The starting design was an antibody Fv set against ammodytoxin C, a basic phospholipase A2 from the venom of Vipera ammodytes ammodytes. Nothing was assayed: all structures and effects on binding are a model's predictions.

Target sequence: SLLEFGMMILGETGKNPLTSYSFYGCYCGVGGKGTPKDATDRCCFVHDCCYGNLPDCSPKTDRYKYHRENGAIVCGKGTSCENRICECDRAAAICFRKNLKTYNYIYRNYPDILCKEESEKC

Starting design: VH: QVQLVQSGAEVKKPGASVKVSCKASGYTLTDSFMNWMRQAPGQGLEWMGWINAVFRVAKYADKFQGRVTFTLDTSISTAYMELSRLRSDDTAVYYCARDNIELLLVIDYWGQGTLVTVSS VL: DVVMTQSPLSLPVTLGQPASISCRSSQSLDSSRWGTNLHWYLQKPGQSPQLLIYKASNRFSGVPDRFSGSGSGTDFTLKISRVEAEDVGVYYCMQNLKLPFTFGQGTKLEIK

In silico complex, binder last:
Amino acid sequence: SLLEFGMMILGETGKNPLTSYSFYGCYCGVGGKGTPKDATDRCCFVHDCCYGNLPDCSPKTDRYKYHRENGAIVCGKGTSCENRICECDRAAAICFRKNLKTYNYIYRNYPDILCKEESEKC
Amino acid sequence: QVQLVQSGAEVKKPGASVKVSCKASGYTLTDSFMNWMRQAPGQGLEWMGWINAVFRVAKYADKFQGRVTFTLDTSISTAYMELSRLRSDDTAVYYCARDNIELLLVIDYWGQGTLVTVSS
Amino acid sequence: DVVMTQSPLSLPVTLGQPASISCRSSQSLDSSRWGTNLHWYLQKPGQSPQLLIYKASNRFSGVPDRFSGSGSGTDFTLKISRVEAEDVGVYYCMQNLKLPFTFGQGTKLEIK
Repeated sequence: SLLEFGMMILGETGKNPLTSYSFYGCYCGVGGKGTPKDATDRCCFVHDCCYGNLPDCSPKTDRYKYHRENGAIVCGKGTSCENRICECDRAAAICFRKNLKTYNYIYRNYPDILCKEESEKC
Repeated sequence: QVQLVQSGAEVKKPGASVKVSCKASGYTLTDSFMNWMRQAPGQGLEWMGWINAVFRVAKYADKFQGRVTFTLDTSISTAYMELSRLRSDDTAVYYCARDNIELLLVIDYWGQGTLVTVSS
Repeated sequence: DVVMTQSPLSLPVTLGQPASISCRSSQSLDSSRWGTNLHWYLQKPGQSPQLLIYKASNRFSGVPDRFSGSGSGTDFTLKISRVEAEDVGVYYCMQNLKLPFTFGQGTKLEIK
């Protein structure tokens, strides 16, 4: 669920997921359109695509188990949906961590109107 | 039972500094953010910033940038706020308040408040 | 900064009657990933603020069910179905979606 995803992001990046990743670029927000602005925005694009592969799951509300081994996220056992949702969230959290060096505060509250380019395909 | 106990009231002169303590019990200080707010007499609430206790990184509201420092002493489960170059309009009650990570960083419990009076 | 505007600022209420407090934000407080980021606090006389409602509509642990919250986007409401003497104080809405975090001006509820 969004709770586990938010806790993963906090644990990986030290950033508040609400203030740092709610409106970042073109894909870390309400809708997705245009070209991802940078590597961090591309993390959100890939994450949106990952959820798109799960049309019969409920990623926002279905809770899953995970733990950390030496800091690394390890998804626990659950339903098929829960396992797949956890792997989508894990990949995004790792992606955010990898791209912290290029996280750009100019994109943190990026207006939707500036995302007018043709949408990239998953 | 989560509890935040703050240090006692202080009276300071303009130009001085004040350091307010906030001792946490009933949870692990290093699991969340600690927020600081203030409230001038008869006025509303104002967010001053937070410290991420996990990464020991602070974020300050622009108004306080350069005058305020948040620190932690995890061995005694205590957060600190230090405000320097005090002015009379810094007279306020100062609060610490924790984020509840299980509610995704909603501020749930507040300290009792510390009155800081700045007068010449 | 996100401006939080409460109305009314003063709310005299007869004991046992309903009360309603409005909060409007200058920007949407909804997030597709994190829900609605509007919270309600009560500061009773001489006390620190206490959480009542989080994420627009969820009662915090120990809060009586006569308190309810609703709204989304920019418009939010806190309701008390039957006001009791212990409900006296100043009510604040607060957002934690955008920095800096901001509070409404407060609504002072009094028994007339």

Numbering is sequential along each chain. H: and L: mark the binder's heavy and light chains, and unprefixed residues are the target's.

CDR-L1 reached into the target, with L:R33 hydrogen-bonded to H47 and salt-bridged to D48. Beside it, L:W34 lay among L2, F5, G6, I9, P17, L18 and S22, hydrogen-bonding to S22 and the P17 backbone. CDR-L3 covered T19 and F23, while the heavy chain gathered around L10, G14 and N16.

## Mutant 1

The predicted verdict on H:I101V, L:R33F and L:W34F was a loss. L:F33 traded the arginine's polar bonds for packing against F5, Y21, C28 and G29. L:F34 kept only G6, P17 and L18, without the tryptophan's hydrogen bonds, and H:V101 in CDR-H3 settled against M7. The new packing may not have repaid the lost bonds in this combination.

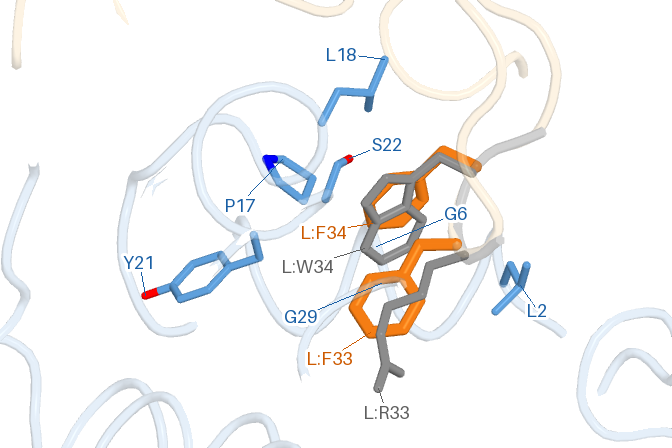
L:W34F and L:R33F near G6, P17, L18, Y21 and G29, with old side chains gray, new ones orange and target residues blue. Each close-up shows one of several predicted models, with close polar atoms joined by dashes; some don't hold up in repeat predictions, and the text doesn't count them.

## Mutant 2

H:L104G, L:R33F and L:W34F seemed about neutral for predicted binding. Glycine gave up the leucine's hold on G6 and L18, while L:F33 took over much of the tryptophan's former site and L:F34 met L3, G6, P17 and L18. Gains and losses perhaps cancelled, and the starting design remained the incumbent.

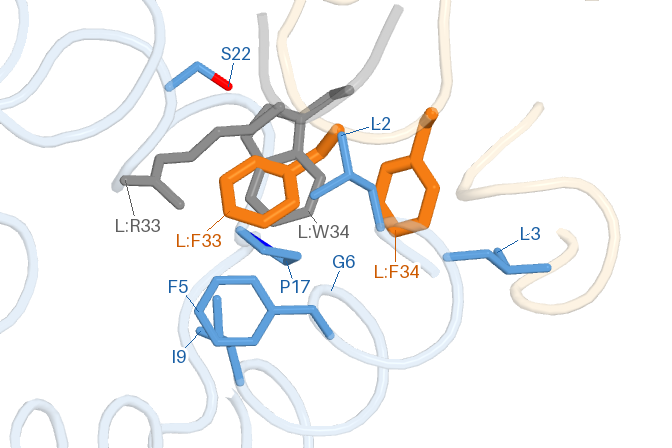
L:W34F and L:R33F among L3, F5, G6, I9, P17 and S22.

## Mutant 3

With H:V57D, L:R33F, L:W34F and L:N37Q, the modelled binder held the target far more firmly. L:F33 now lay against F5, C28, G29 and C44, and L:F34 against G6, I9, P17 and L18, largely nonpolar surfaces that suit phenyl rings. The longer L:Q37 rested on L18, which asparagine had only grazed. H:57 in CDR-H2 made no lasting contact before or after.

The phenylalanine pair had brought no gain twice, so its value probably depended on the accompanying replacements. All four were carried forward.

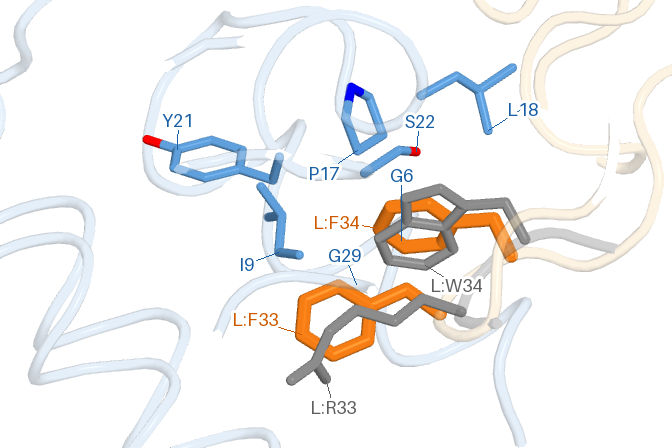
L:W34F and L:R33F beside G6, I9, P17, L18 and G29.

## Mutant 4

Once H:F55R, H:I101V and L:K98H were made, the binder was expected to grip more tightly than the incumbent. In CDR-H2, H:R55 kept the phenylalanine's contact with G14, added K15 and hydrogen-bonded to the T13 backbone, which may have outweighed the nearby positive charge of K15. H:101 shifted from L10 to M7, and L:H98 stayed on F23 as the lysine had. All three were kept, their separate shares unknown.

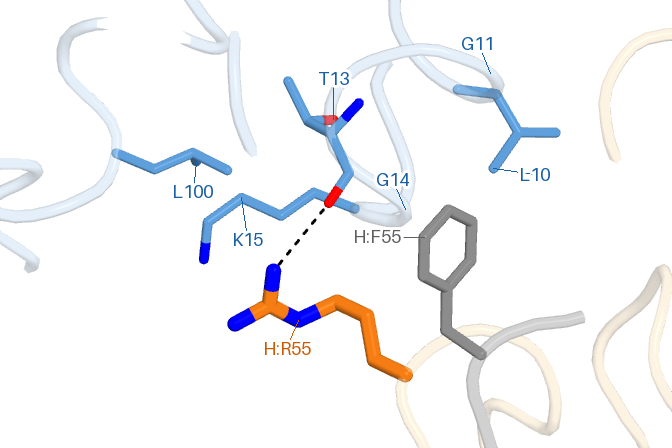
H:F55R alongside T13, G14 and K15.

## Mutant 5

The model said H:R55F, L:S32T, L:F33K and L:Q37W greatly weakened the interface. It found no reliable pose, so the new contacts could not be read. Plausibly, lysine put a charge where L:F33 had met nonpolar F5, C28 and C44, while phenylalanine could not replace the arginine's bond to T13.

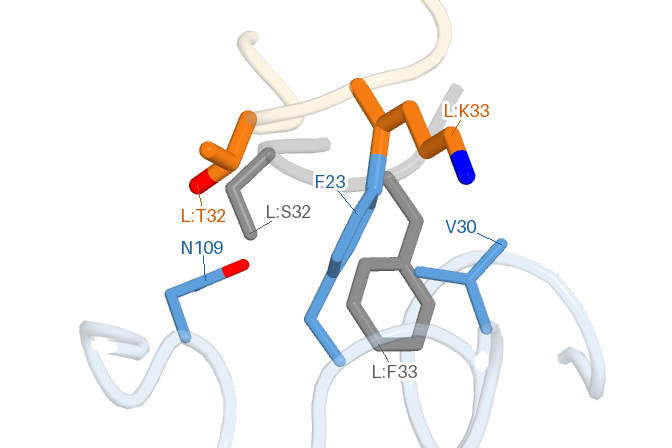
L:F33K and L:S32T near F23, V30 and N109, with the old binder laid onto the new pose.

## Mutant 6

For H:L29F and H:V54I, the computed verdict was a gain. H:V54 had only brushed G14, whereas isoleucine, one carbon larger, packed against L10. That hydrophobic contact is the simplest explanation, although H:F29, with no steady target contact, might have helped by shaping CDR-H1. Both replacements entered the incumbent.

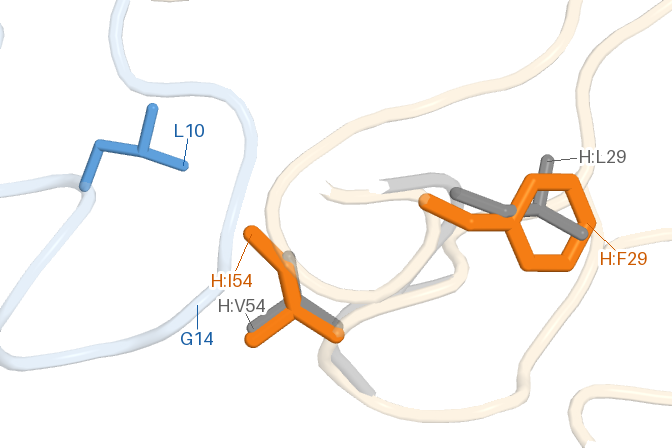
H:V54I and H:L29F with L10 and G14.

## Mutant 7

L:F34Y and L:K55L appeared to hurt predicted binding. Phenylalanine had sat among G6, I9, P17, L18 and Y21, but tyrosine packed only against L3, suggesting that its hydroxyl was poorly accommodated there. In CDR-L2, L:K55L removed just a glancing contact with L3, making it the less likely cause.

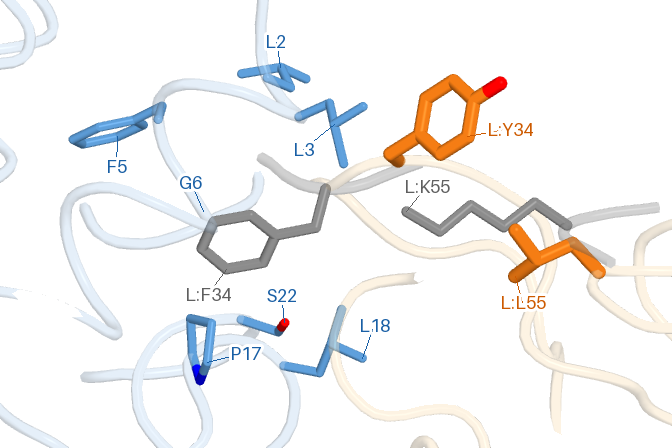
L:F34Y and L:K55L near L3, G6, P17 and L18.

## Mutant 8

With H:R55D, L:F33M, L:Q37W and L:L99Y, the predicted hold was far weaker. The short aspartate lost the T13 bond and scarcely reached G14, so an opposite charge to K15 was apparently not enough. L:M33 kept most of the ring's partners but exchanged C44 for F96. L:W37 stayed on L18, and L:Y99 gained a hydrogen bond to T19 without rescuing the set.

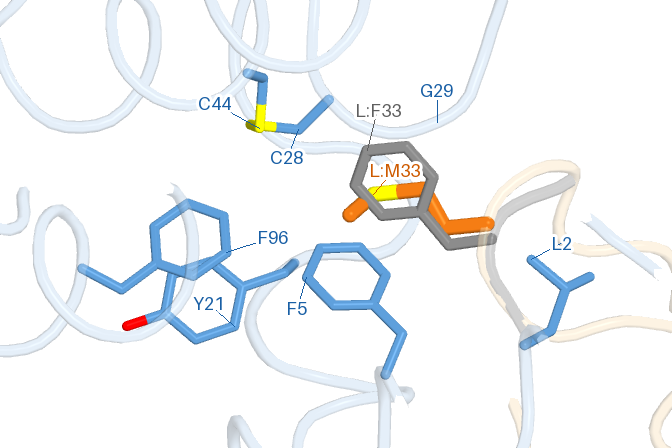
L:F33M among F5, C28, G29, C44 and F96.

## Mutant 9

After H:F33Y, H:N52V, H:L104G and L:G35A, the expected grip was much looser than the incumbent's. No trustworthy pose emerged. Valine cannot make the side-chain hydrogen bond that H:N52 offered the G14 backbone, and glycine cannot cover G6, M7, P17 and L18 as H:L104 did, so two supports may have gone together.

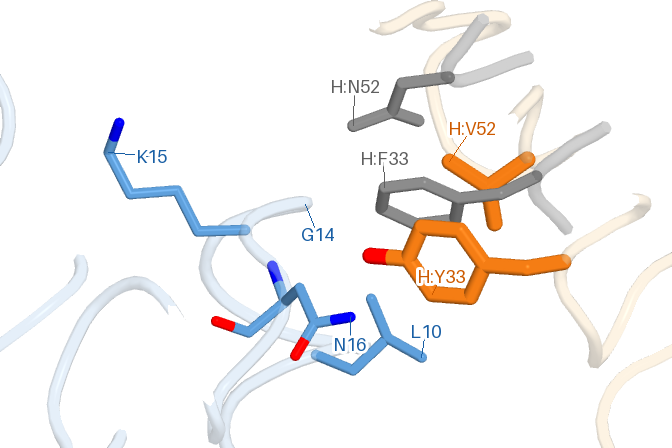
H:F33Y and H:N52V beside L10, G14, K15 and N16.

## Mutant 10

In the model, H:R55Q and L:L99H weakened the interface sharply. Glutamine preserved the T13 bond and G14 contact but let go of K15, and histidine lost the leucine's packing on T19. H:W50 also came away from N16. Keeping the T13 bond was evidently insufficient, though either replacement could have caused the loss.

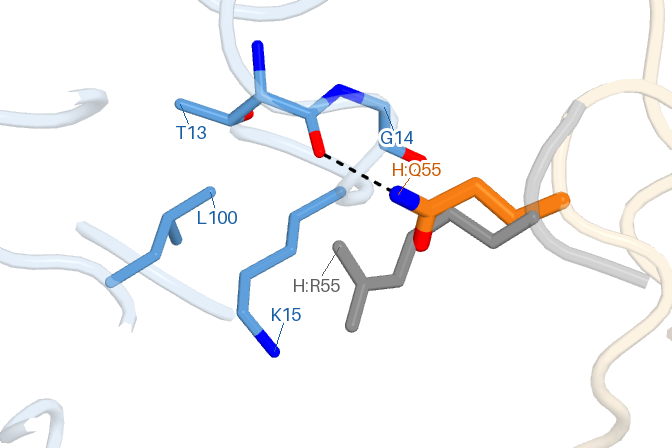
H:R55Q next to T13, G14 and K15.

## Mutant 11

The modelled verdict on L:F33M, L:Q37W and L:N96L was a loss. Methionine retained F5, C28 and G29 but missed C44, tryptophan remained on L18, and L:96 stayed marginal. A flexible chain may fill the site less well than a ring, but such small contact changes explain little.

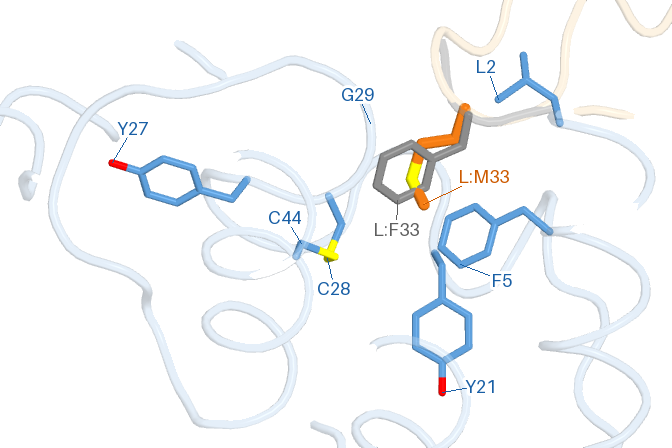
L:F33M with F5, C28, G29 and C44.

## Mutant 12

H:L104W, L:S32Y and L:F101V looked very damaging to predicted binding, and the binder could not be placed with confidence. Large rings may have crowded the sites where H:L104 met G6 and M7 and L:S32 bonded to the G29 backbone. Valine also offered less surface to T19 than L:F101 had.

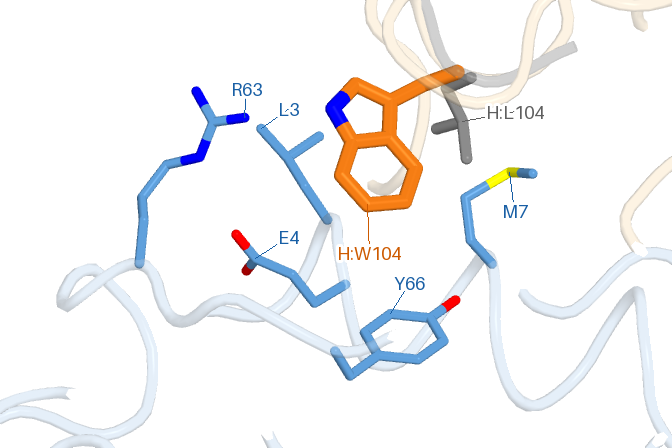
H:L104W near L3, E4, M7, R63 and Y66, with the old binder superposed on the new pose.

## Mutant 13

With H:L103V, L:F34L, L:N96V and L:F101Y, the binder was predicted to hold far less firmly. Its pose was uncertain. H:L103 and L:N96 had hardly touched the target, so suspicion falls on losing the L:F34 ring beside P17 and L18, or on adding a hydroxyl near T19.

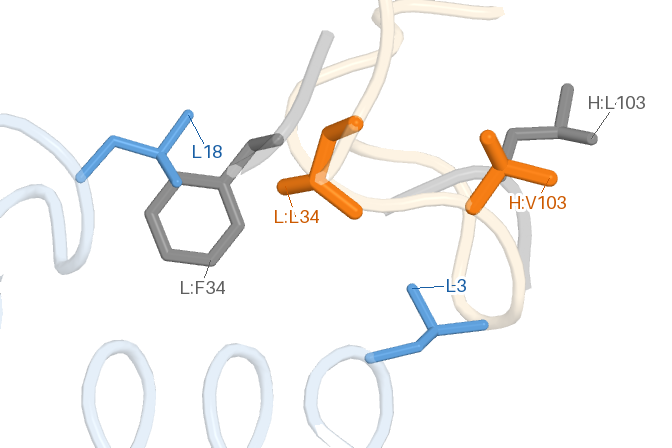
L:F34L and H:L103V near L3 and L18, with the old binder laid onto the new pose.

## Mutant 14

Once H:S32N, H:F33Y, L:S32G and L:L97M were in place, the computed grip was much looser. H:Y33 gained hydrogen bonds to the G14 and N16 backbone, while H:32 stayed out of contact. However, L:G32 lost the serine's bond to G29, and L:M97 exchanged L18 for S22. Glycine may also have made CDR-L1 too flexible next to its two phenylalanines.

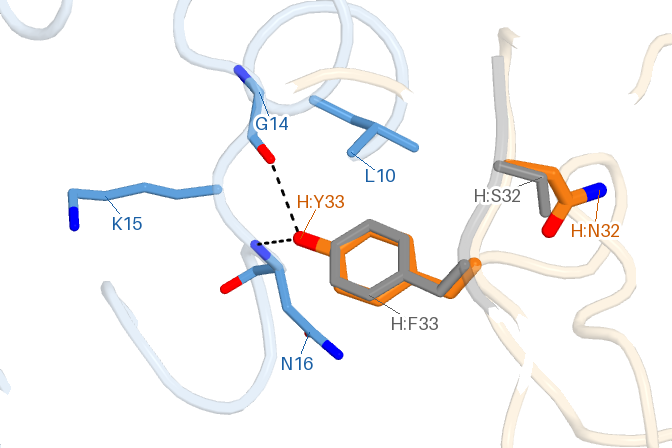
H:F33Y and H:S32N with L10, G14, K15 and N16.

## Mutant 15

The model had H:F33Y, H:R55Y and H:L104A weakening the interface greatly. H:Y33 again bonded to the G14 and N16 backbone, and H:Y55 bonded to that of G11 instead of T13. Alanine surrendered nearly all the leucine's packing, and neighbouring H:L105 left L10 and N16. Extra hydrogen bonds apparently did not make up for the lost hydrophobic cover.

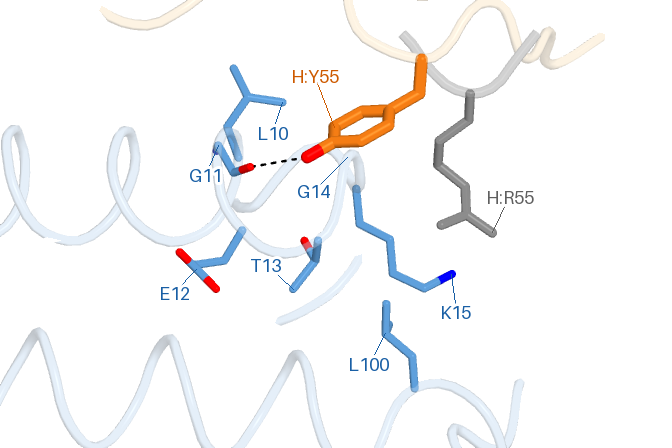
H:R55Y beside G11, T13, G14 and K15.

## Mutant 16

The predicted verdict on H:V101L, H:L103F and L:F101Y was a heavy loss, with no dependable pose to explain it. Added bulk might have disturbed CDR-H3, where H:V101 had rested on L10 and H:L103 skimmed L3. The tyrosine near T19, shared with mutant 13, was another suspect.

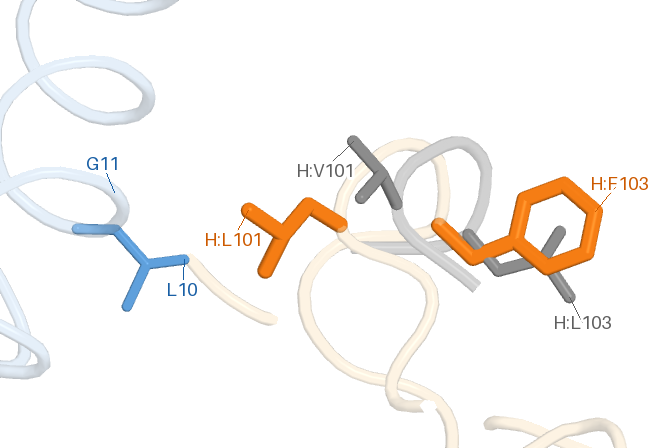
H:V101L and H:L103F near L10 and G11, with the old binder superposed on the new pose.

## Mutant 17

L:S32L, L:F34E, L:Q37F and L:L97H seemed to hurt modelled binding badly. The pose was unresolved, but glutamate would be costly to bury among I9, P17 and L18, where L:F34 had been. The other replacements removed the hydroxyl that bonded to G29 and altered two more partners of L18.

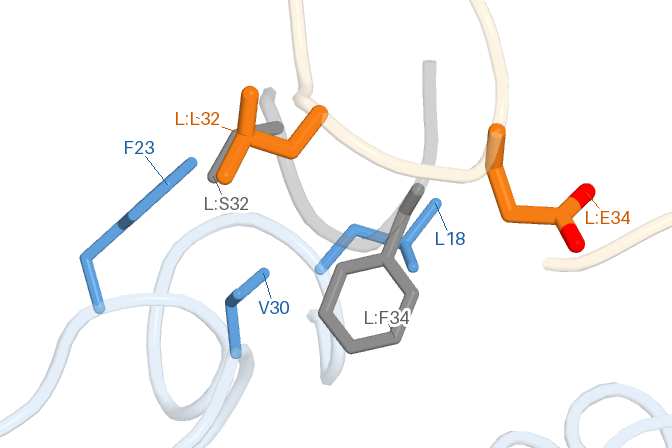
L:F34E and L:S32L near L18, F23 and V30, with the old binder laid onto the new pose.

## Mutant 18

With H:F33M, H:R55F and H:V101I, the computed hold was far weaker. Methionine lost the ring's contact with N16, and H:F55 lay on T13 and G14 without the arginine's hydrogen bond or K15 contact. H:I101 met M7 rather than L10. Thinner contact along T13 to N16 probably contributed.

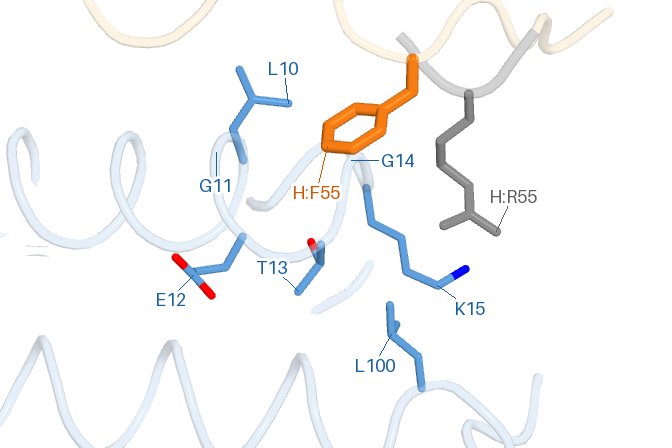
H:R55F alongside T13, G14 and K15.

## Mutant 19

After H:E102M, H:L104I and L:S32N, the binder was expected to grip more loosely than the incumbent. H:I104 kept the leucine's partners and added L3, L:N32 preserved the G29 bond, and H:102 remained peripheral. Apart from H:I54 slipping from L10 to G14, the contacts offered little explanation.

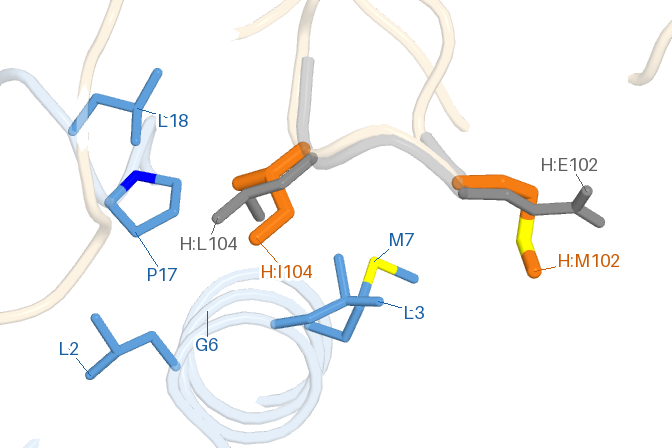
H:L104I and H:E102M near L3, G6, M7, P17 and L18.

## What the target wants

The best design was mutant 6, predicted to bind far better than the start. It carried H:L29F, H:V54I, H:F55R, H:V57D, H:I101V, L:R33F, L:W34F, L:N37Q and L:K98H.

Final design: VH: QVQLVQSGAEVKKPGASVKVSCKASGYTFTDSFMNWMRQAPGQGLEWMGWINAIRRDAKYADKFQGRVTFTLDTSISTAYMELSRLRSDDTAVYYCARDNVELLLVIDYWGQGTLVTVSS VL: DVVMTQSPLSLPVTLGQPASISCRSSQSLDSSFFGTQLHWYLQKPGQSPQLLIYKASNRFSGVPDRFSGSGSGTDFTLKISRVEAEDVGVYYCMQNLHLPFTFGQGTKLEIK

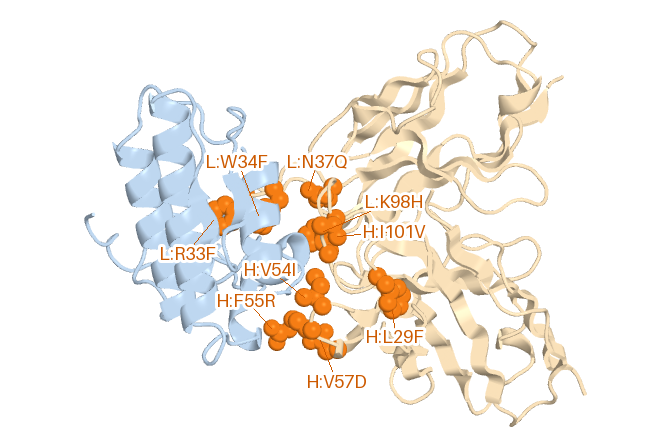
The final complex, with the target pale blue, the binder pale orange and side chains that differ from the start as orange spheres.

The predictions favored two plain aromatic rings in CDR-L1: L:F33 against F5, C28, G29 and C44, and L:F34 against G6, I9, P17, L18 and Y21. These did best with serine at L:32 bonding to G29 and glutamine at L:37 reaching L18. Around them, the preference was for aliphatic side chains at H:54, H:101, H:104 and H:105 over M7, L10 and their neighbours, and for nonpolar L:L99 and L:F101 on T19. Along T13 to N16, the favored arrangement had H:R55 and H:N52 bonding to the backbone, with H:F33 and H:W50 against N16.

The predictions argued against replacing H:R55 or L:F101, putting charged or flexible side chains in place of the two CDR-L1 rings, adding a hydroxyl at L:34, or placing an aromatic at L:37. Because every mutant combined replacements, these preferences are inferred from groups and are safest taken together.